The binder covers a surface made of a short helix, neighbouring strands and several loops on a C-type lectin domain-containing protein from the snail Pomacea canaliculata. Hydrophobic side chains lie across this patch, with acidic and basic ones around it. All structures and binding outcomes described here are computed predictions, not measurements.

The target sequence is: MNSVVLTAFAFLLLRECSGQYCRSLWTYYEGSCYIFVNENSNWHDSKSICETLRSHLVEVTSAAENNFVANIVKLHRVTSVWTGLQDFEEDGLFVFSSSLLPLQPTDYSHWQARQPDDGRGGEDCVEIYSSGEWNDNDCDDSRSYPLCEQL

The starting design, a 91-residue helical minibinder, is: QFDYLKRMFRNSSLPKPYAAVLITLLNIVKEAKNANKDGKSKEEVAEELEEELDEEEEDMIERMKEEGKDSPEEKEELKEKFQELKKYVRQ

Co-folded model of the target and the binder:
């Protein structure tokens, strides 16, 4: 697929909105397009929802992006959104589910106080609260919401 | 009409991720219909939304095939739900 098709589609549907190449009603921010899915779901379903939209769960790599995500959570008045970070292969070692790259100690993070802790073992998935703080939670918890990102 | 469609999509026989995407598209359509759009008529907005919905339908069918979930029954269900979305666009 070439960029001409994406550009033409954006001009037909989004021309007056931004001049950016985001799909209709996706929100542009610093090179990515985002959409909030107003259907609370567990992490696995949330990942599948984003993939069905040809996207992935948000992968936050900067304070600016984190603040943007926090504002999305506030705007929709929900508890939290799921991110692409999970520790399925090794407990406590978080990995970005789209790139499969590990979260390095020097990477941006904004963990809630005393997080992540390895008090339970098993699957942990990372959600972001309206405060911008990160929490590792049970991936089967269904009270959080998908936030999808596409380049 | 929005609440009826939302329940219809949630209660469909489609796999949960596809139903959730239909609900997301429904929300997008609702917001676009209610928005004041500079320089665009209701007809122009509707045409743009229908084009986007057609493309999303094609993408979702392809995704169903990739996942091995493209039975004739599931594809027909998806097409029916997209027809309902398009009817809603024009209302």
């Amino acid at each position: 697929m070439n960029s001409v098709v994406l550009t033409a589609f954006a001009f037909l549907l989004l021309r007056e909105c931004s001049g950016q190449y985001c799909r209709s009603l996706w929100t542009y921010y610093e090179g990515s397009c985002y959409i909030f899915v107003n259907e609370n779901s567990n992490w696995h379903d949330s990942k599948s929802i984003c993939e069905t939209l040809r996207s992935h769960l948000v992968e936050v790599t900067s304070a600016a992006e984190n603040n943007f995500v926090a504002n999305i959570v506030k705007l929709h008045r929900v508890t939290s959104v799921w991110t692409g970070l999970q520790d399925f292969e090794e407990d406590g070692l978080f990995v970005f589910s789209s790139s499969l790259l590990p979260l390095q100690p020097t990477d941006y993070s904004h963990w809630q106080a005393r997080q992540p802790d390895d008090g339970r073992g098993g699957e942990d998935c990372v959600e972001i609260y309206s405060s911008g703080e990160w929490n590792d939670n049970d991936c089967d918890d269904s009270r959080s919401y998908p936030l999808c990102e596409q380049l | 009409q929005f609440d009826y469609l939302k329940r219809m999509f949630r209660n469909s026989s489609l796999p949960k991720p596809y139903a959730a995407v239909l609900i997301t598209l429904l929300n997008i359509v609702k917001e676009a219909k209610n928005a004041n759009k500079d320089g665009k008529s209701k007809e122009e907005v509707a045409e743009e939304l229908e084009e986007e919905l057609d493309e999303e339908e094609e993408d979702m069918i392809e995704r169903m095939k990739e996942e091995g979930k493209d039975s004739p029954e599931e594809k027909e269900e998806l097409k029916e739900k997209f027809q309902e979305l398009k009817k809603y666009v024009r209302q």

Binder helix 2 runs across the target's Ile49, Thr52, Leu53, Val37 and Leu25, while helix 3 offers acidic side chains to the target's Arg23 and Arg54. Every replacement is made in the binder, and each design is built from and compared with the incumbent, the best design so far.

The A32V+E48D+E52V+D59E variant is predicted to engage the target about as strongly as the incumbent, here the starting design. Val32 in helix 2 finds the target's Phe11, and Asp48 in helix 3 grazes its Arg15. Val52 adds the target's Arg15 and Leu25 to the Ser24 contact that Glu52 makes, and Glu59 keeps the salt bridge to target Arg54. Binder Ile28, however, loses target Ile35. The individual effects cannot be separated, and none of these replacements is kept.

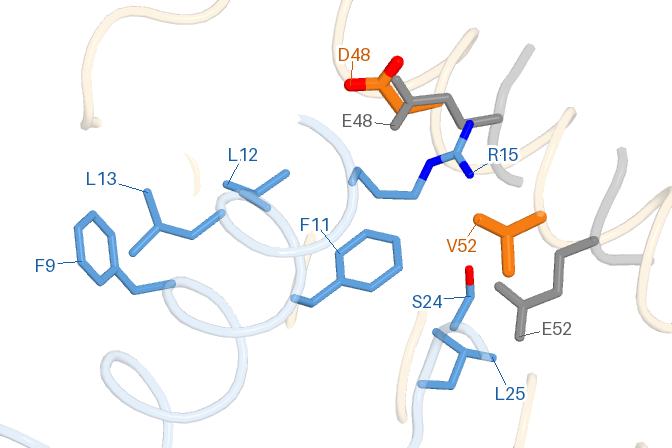
E52V and E48D near target Phe11, Arg15, Ser24 and Leu25, with old side chains in gray, new ones in orange and target residues in blue. Dashes in these pictures mark polar contacts in a single prediction; the text counts only contacts that most of the models share.

Here is the takeaway for L49V: predicted binding holds steady. Neither leucine nor valine at this helix 3 position makes lasting contact with the target. Elsewhere, binder Thr24 and Glu56 gain hydrogen bonds to the target's Asn38 backbone and Trp26, respectively, while binder Asp59 loses its salt bridge to Arg54. The incumbent stays.

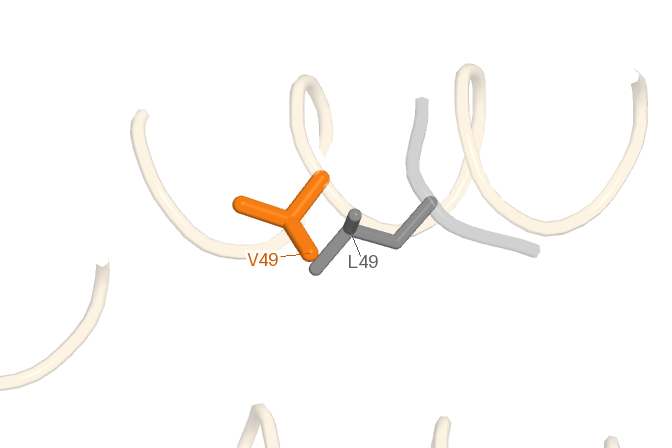
L49V, with no target residue close enough to be drawn.

The sequence containing E52T binds with essentially unchanged tightness in the prediction. Threonine removes a negative charge and touches target Leu25 as well as Ser24, while binder Ile28 again loses Ile35. Dropping the charge is apparently not enough to help, and Glu52 remains.

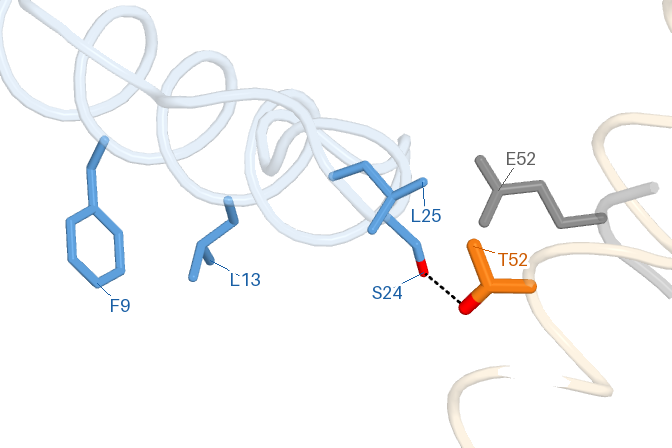
E52T with target Phe9, Leu13, Ser24 and Leu25.

With P17I+V21L+E52N+E62M, the binder is predicted to bind less tightly. In the incumbent, Pro17 rests against target Ser48 and Ile49, Val21 against Thr52 and Leu53, and Glu52 against Ser24, while Glu62 just reaches Arg54. The variant cannot be placed reliably on the target, so there are no new contacts to interpret. A larger residue at binder position 21 might crowd the target helix, but no single replacement can be blamed. The set is discarded.

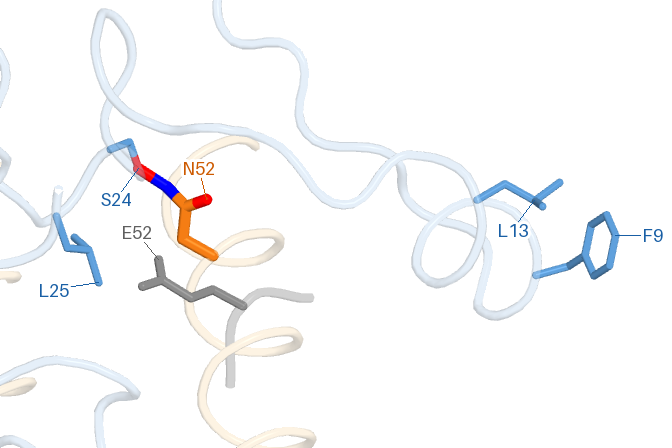
E52N with target Phe9, Leu13, Ser24 and Leu25.

The E52A variant is predicted to engage the target far more strongly than the incumbent. Ala52 trades glutamate's contact with target Ser24 for one between its methyl group and Leu25. Its neighbours along helix 3 gain too: Glu55 hydrogen-bonds to the backbone of target Ser24, Glu56 hydrogen-bonds to Trp26, and Asp59 lies against Arg23. Since threonine also removes the charge and reaches Leu25 without helping, the likely explanation is size, with alanine letting the helix settle against the target loop. This design becomes the incumbent.

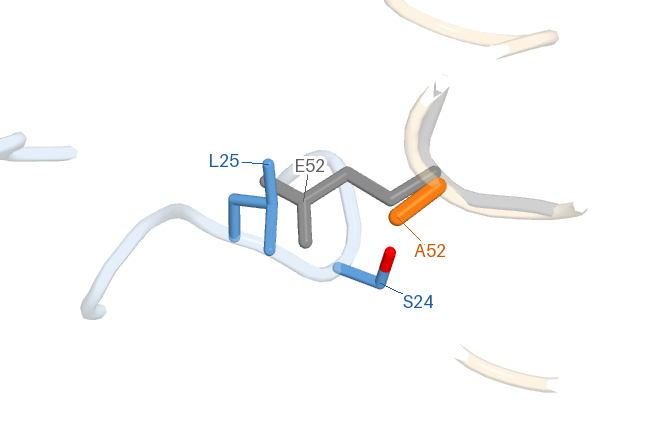
E52A with target Ser24 and Leu25, the old binder laid onto the new pose.

For A52L, predicted binding deteriorates sharply. Leucine still touches target Leu25, but the binder shifts, and the hydrogen bonds from Glu55 to the Ser24 backbone and from Glu56 to Trp26 disappear. Binder Arg63 also comes close to the like-charged target Arg54. A larger hydrophobic group may seem a natural partner for Leu25, yet here it probably props the helix away. Ala52 stays.

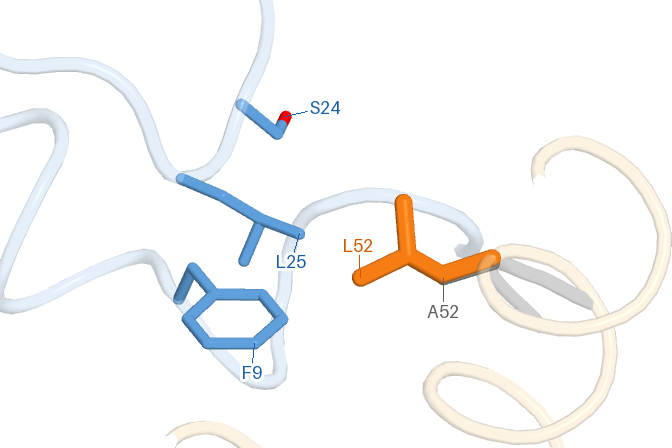
A52L with target Phe9, Ser24 and Leu25, the old binder laid onto the new pose.

The sequence containing A52Y binds much more loosely in the prediction. Tyrosine touches both Ser24 and Leu25 of the target, but Glu55 and Glu56 lose their hydrogen bonds to that loop, and binder Arg63 again approaches Arg54. An aromatic and an aliphatic side chain thus do similar damage, which points to bulk as the cause. Alanine is retained.

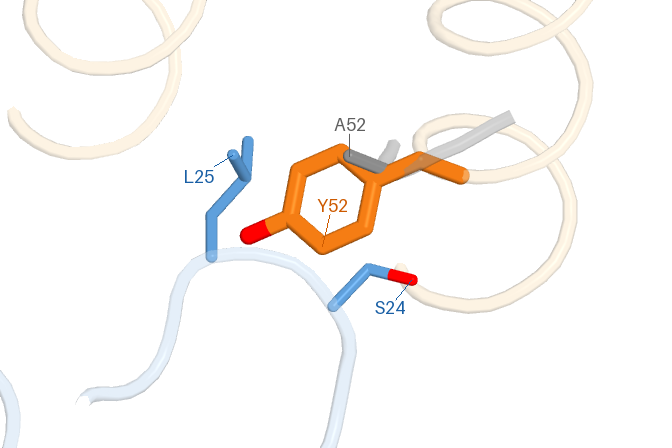
A52Y with target Ser24 and Leu25.

With P17I+Y18L+R63Y+E66K, the binder is expected to bind far less tightly. In the incumbent, Pro17 and Tyr18 cover target Ser48 and Thr52, Arg63 hydrogen-bonds to the Glu51 backbone and touches Thr52 and Arg54, and Glu66 forms a salt bridge with Arg54. The variant has no dependable modelled position on the target. Lysine in place of Glu66 could turn attraction to Arg54 into repulsion, and losing the Tyr18 ring could also matter, but neither idea is tested alone. The incumbent is unchanged.

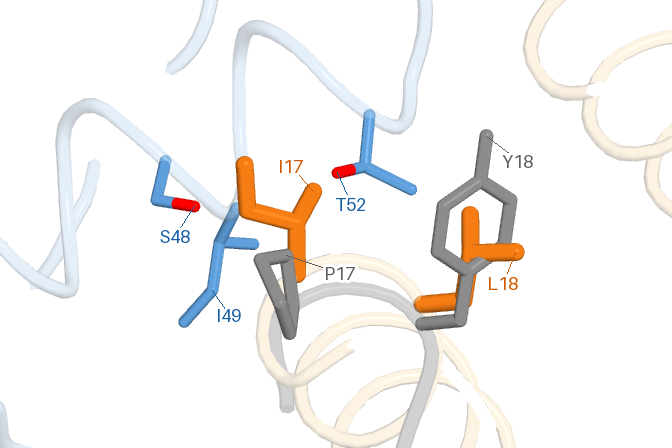
P17I and Y18L with target Ser48, Ile49 and Thr52, the variant laid onto the earlier design's pose.

The D59E variant is predicted to engage the target far more strongly than the incumbent. Asp59 forms salt bridges with both target Arg23 and Arg54. Glu59 still lies against both but bridges only to Arg54, so the contacts do not explain the gain. Glutamate's extra methylene may allow a more relaxed reach, and it generally suits a helix better than aspartate does. The same replacement is part of the first design, which shows no gain, so its benefit may depend on the surrounding residues. Glu59 is carried forward.

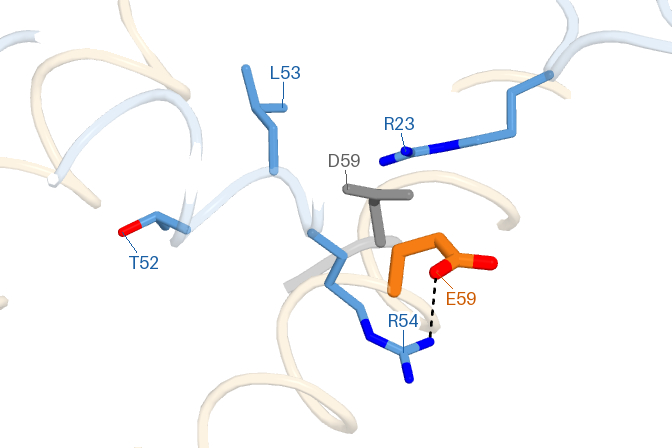
D59E with target Arg23, Thr52, Leu53 and Arg54.

The takeaway for A20K is that predicted binding holds steady. Ala20, in helix 2, touches target Ile49. Lysine preserves that contact, extends along Glu39, and hydrogen-bonds to Ser41 and the Asn40 backbone, while binder Met60 picks up target Thr52. The cost of ordering a flexible side chain and stripping away its water may offset these additions. The incumbent keeps Ala20.

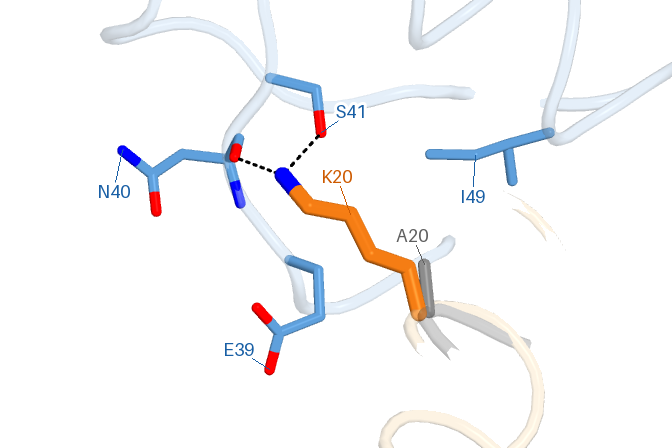
A20K with target Glu39, Asn40, Ser41 and Ile49.

The sequence containing I23V binds with about the same predicted tightness. Both side chains at this helix 2 position only brush target Glu39, so removing a methyl group probably costs little. Binder Ile28 regains target Ile35 without evident benefit, and Ile23 stays.

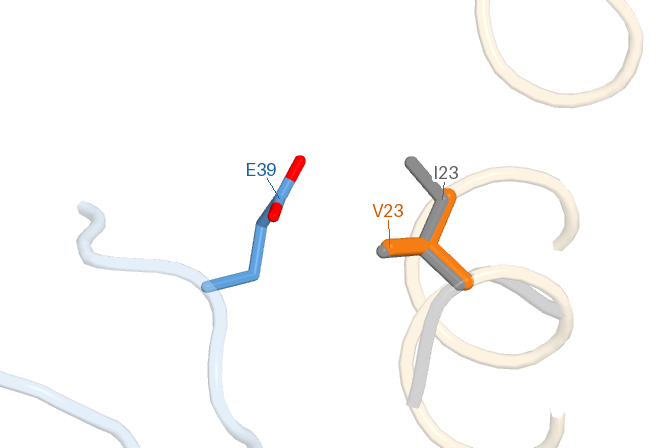
I23V with target Glu39.

With P17I+A20K+E55I+R63Y, the binder is predicted to bind more tightly. Ile17 extends proline's contact with target Ser48 and Ile49 to Asp45 and Thr52, covering more of the target helix. Lys20 repeats its hydrogen bonds to Asn40 and Ser41. Ile55 gives up glutamate's hydrogen bonds to target Ser24 and merely skims Arg23. Tyr63 lies against target Glu51 and Thr52, losing arginine's backbone hydrogen bond but also removing a positive charge from beside Arg54. Elsewhere, binder Met60 gains Thr52 as Val21 loses it, and Ile28 meets Ile35.

Broader packing and less repulsion are plausible reasons, but the credit belongs to the set, since only A20K is tested alone and it is neutral. P17I and R63Y also occur in earlier designs that fare poorly, which shows why a combination cannot condemn each of its members. All four replacements enter the new incumbent.

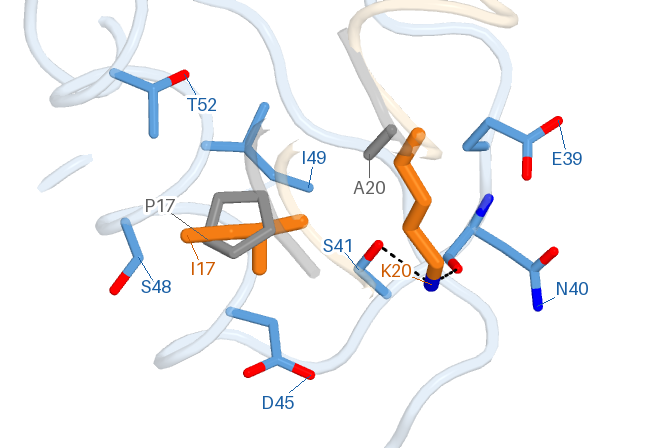
P17I and A20K with target Glu39, Asn40, Ser41, Asp45, Ser48, Ile49 and Thr52.

The T24K variant is predicted to engage the target less strongly than the incumbent. Thr24, in helix 2, sits against target Val37. Lysine adds Ile35 and Phe36 and hydrogen-bonds to the Phe36 backbone, while binder Ile28 loses Ile35. That loss also occurs in neutral designs, so a likelier cause is the cost of placing a long, charged side chain among hydrophobic residues. Thr24 is kept.

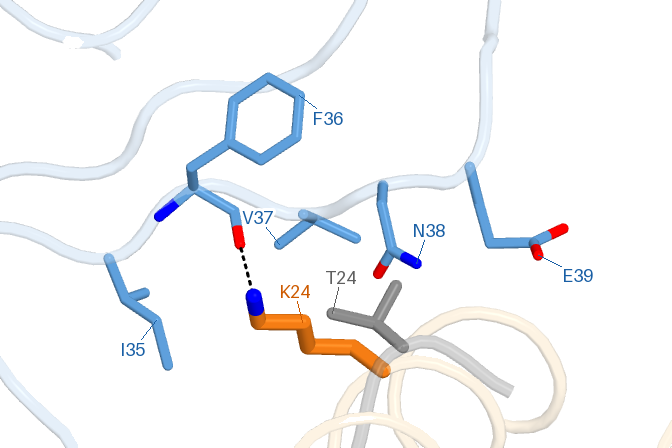
T24K with target Ile35, Phe36, Val37, Asn38 and Glu39.

For E62W, predicted binding holds steady. Tryptophan lies against target Arg54, as glutamate does at this helix 3 position, but binder Glu66 loses its salt bridge to that arginine. Aromatic rings can pair favorably with arginine, which may make up for the loss. The incumbent stands.

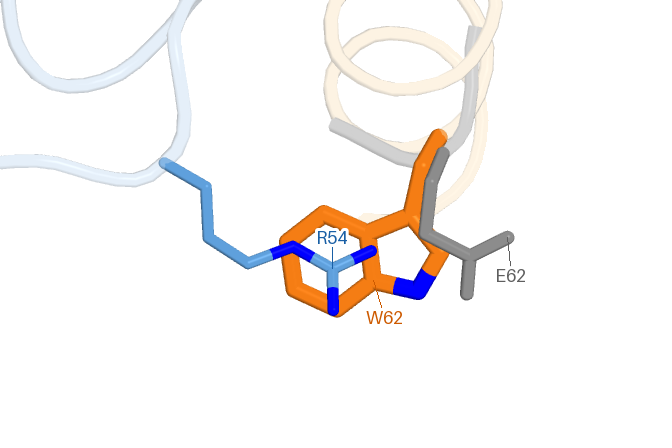
E62W with target Arg54.

The sequence containing E66S binds with essentially unchanged tightness in the prediction. The short, neutral serine gives up the salt bridge to target Arg54 and scarcely reaches it. That bridge seems dispensable, perhaps because binder Glu59 already pairs with the same arginine. Glu66 remains.

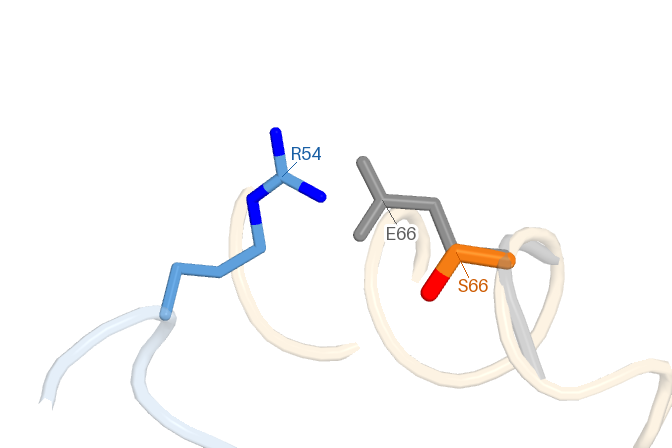
E66S with target Arg54.

The best design overall carries P17I+A20K+E52A+E55I+D59E+R63Y. It is predicted to bind far better than the starting design, and its interface is modelled with confidence.

Its sequence is: QFDYLKRMFRNSSLPKIYAKVLITLLNIVKEAKNANKDGKSKEEVAEELEEALDIEEEEMIEYMKEEGKDSPEEKEELKEKFQELKKYVRQ

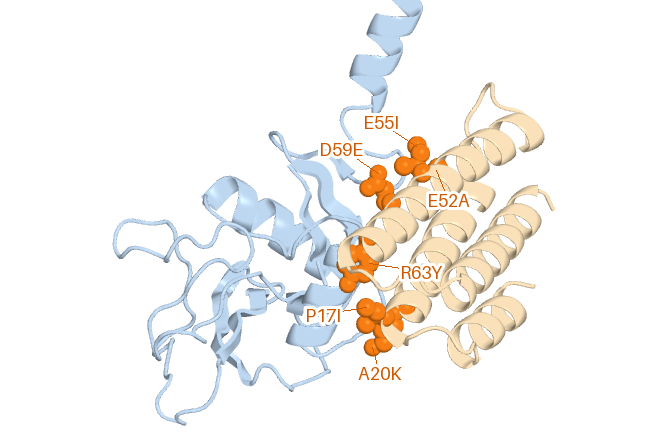
The whole final complex, with the target in pale blue, the binder in pale orange and side chains that differ from the start as orange spheres.

For this target, the predictions favor a binder whose helix 3 fits closely against the loop from Arg23 to Trp26. The clearest requirements are a very small side chain at binder position 52, where alanine meets target Leu25, and glutamate in preference to aspartate at position 59, facing target Arg23 and Arg54. Binder Glu56 accompanies them, pairing with Arg23 and Trp26. Over the target helix, binder Ile17 and Tyr63 supply broad nonpolar surfaces, though they are supported only as a set with Lys20 and Ile55. Binder Tyr18, Val21, Ile28 and Met60 complete the packing, and Arg10 and Lys16 pair with target Glu39 and Asp45, but none of these is tested alone.

Binder positions 23, 49, 62 and 66 tolerate the single replacements tried. The predictions argue against bulk at position 52, against lysine in place of the compact Thr24 beside target Val37, and, more tentatively, against positive charge near target Arg54. On this surface, a side chain that touches more of the target can still weaken predicted binding if its size or charge does not suit the site.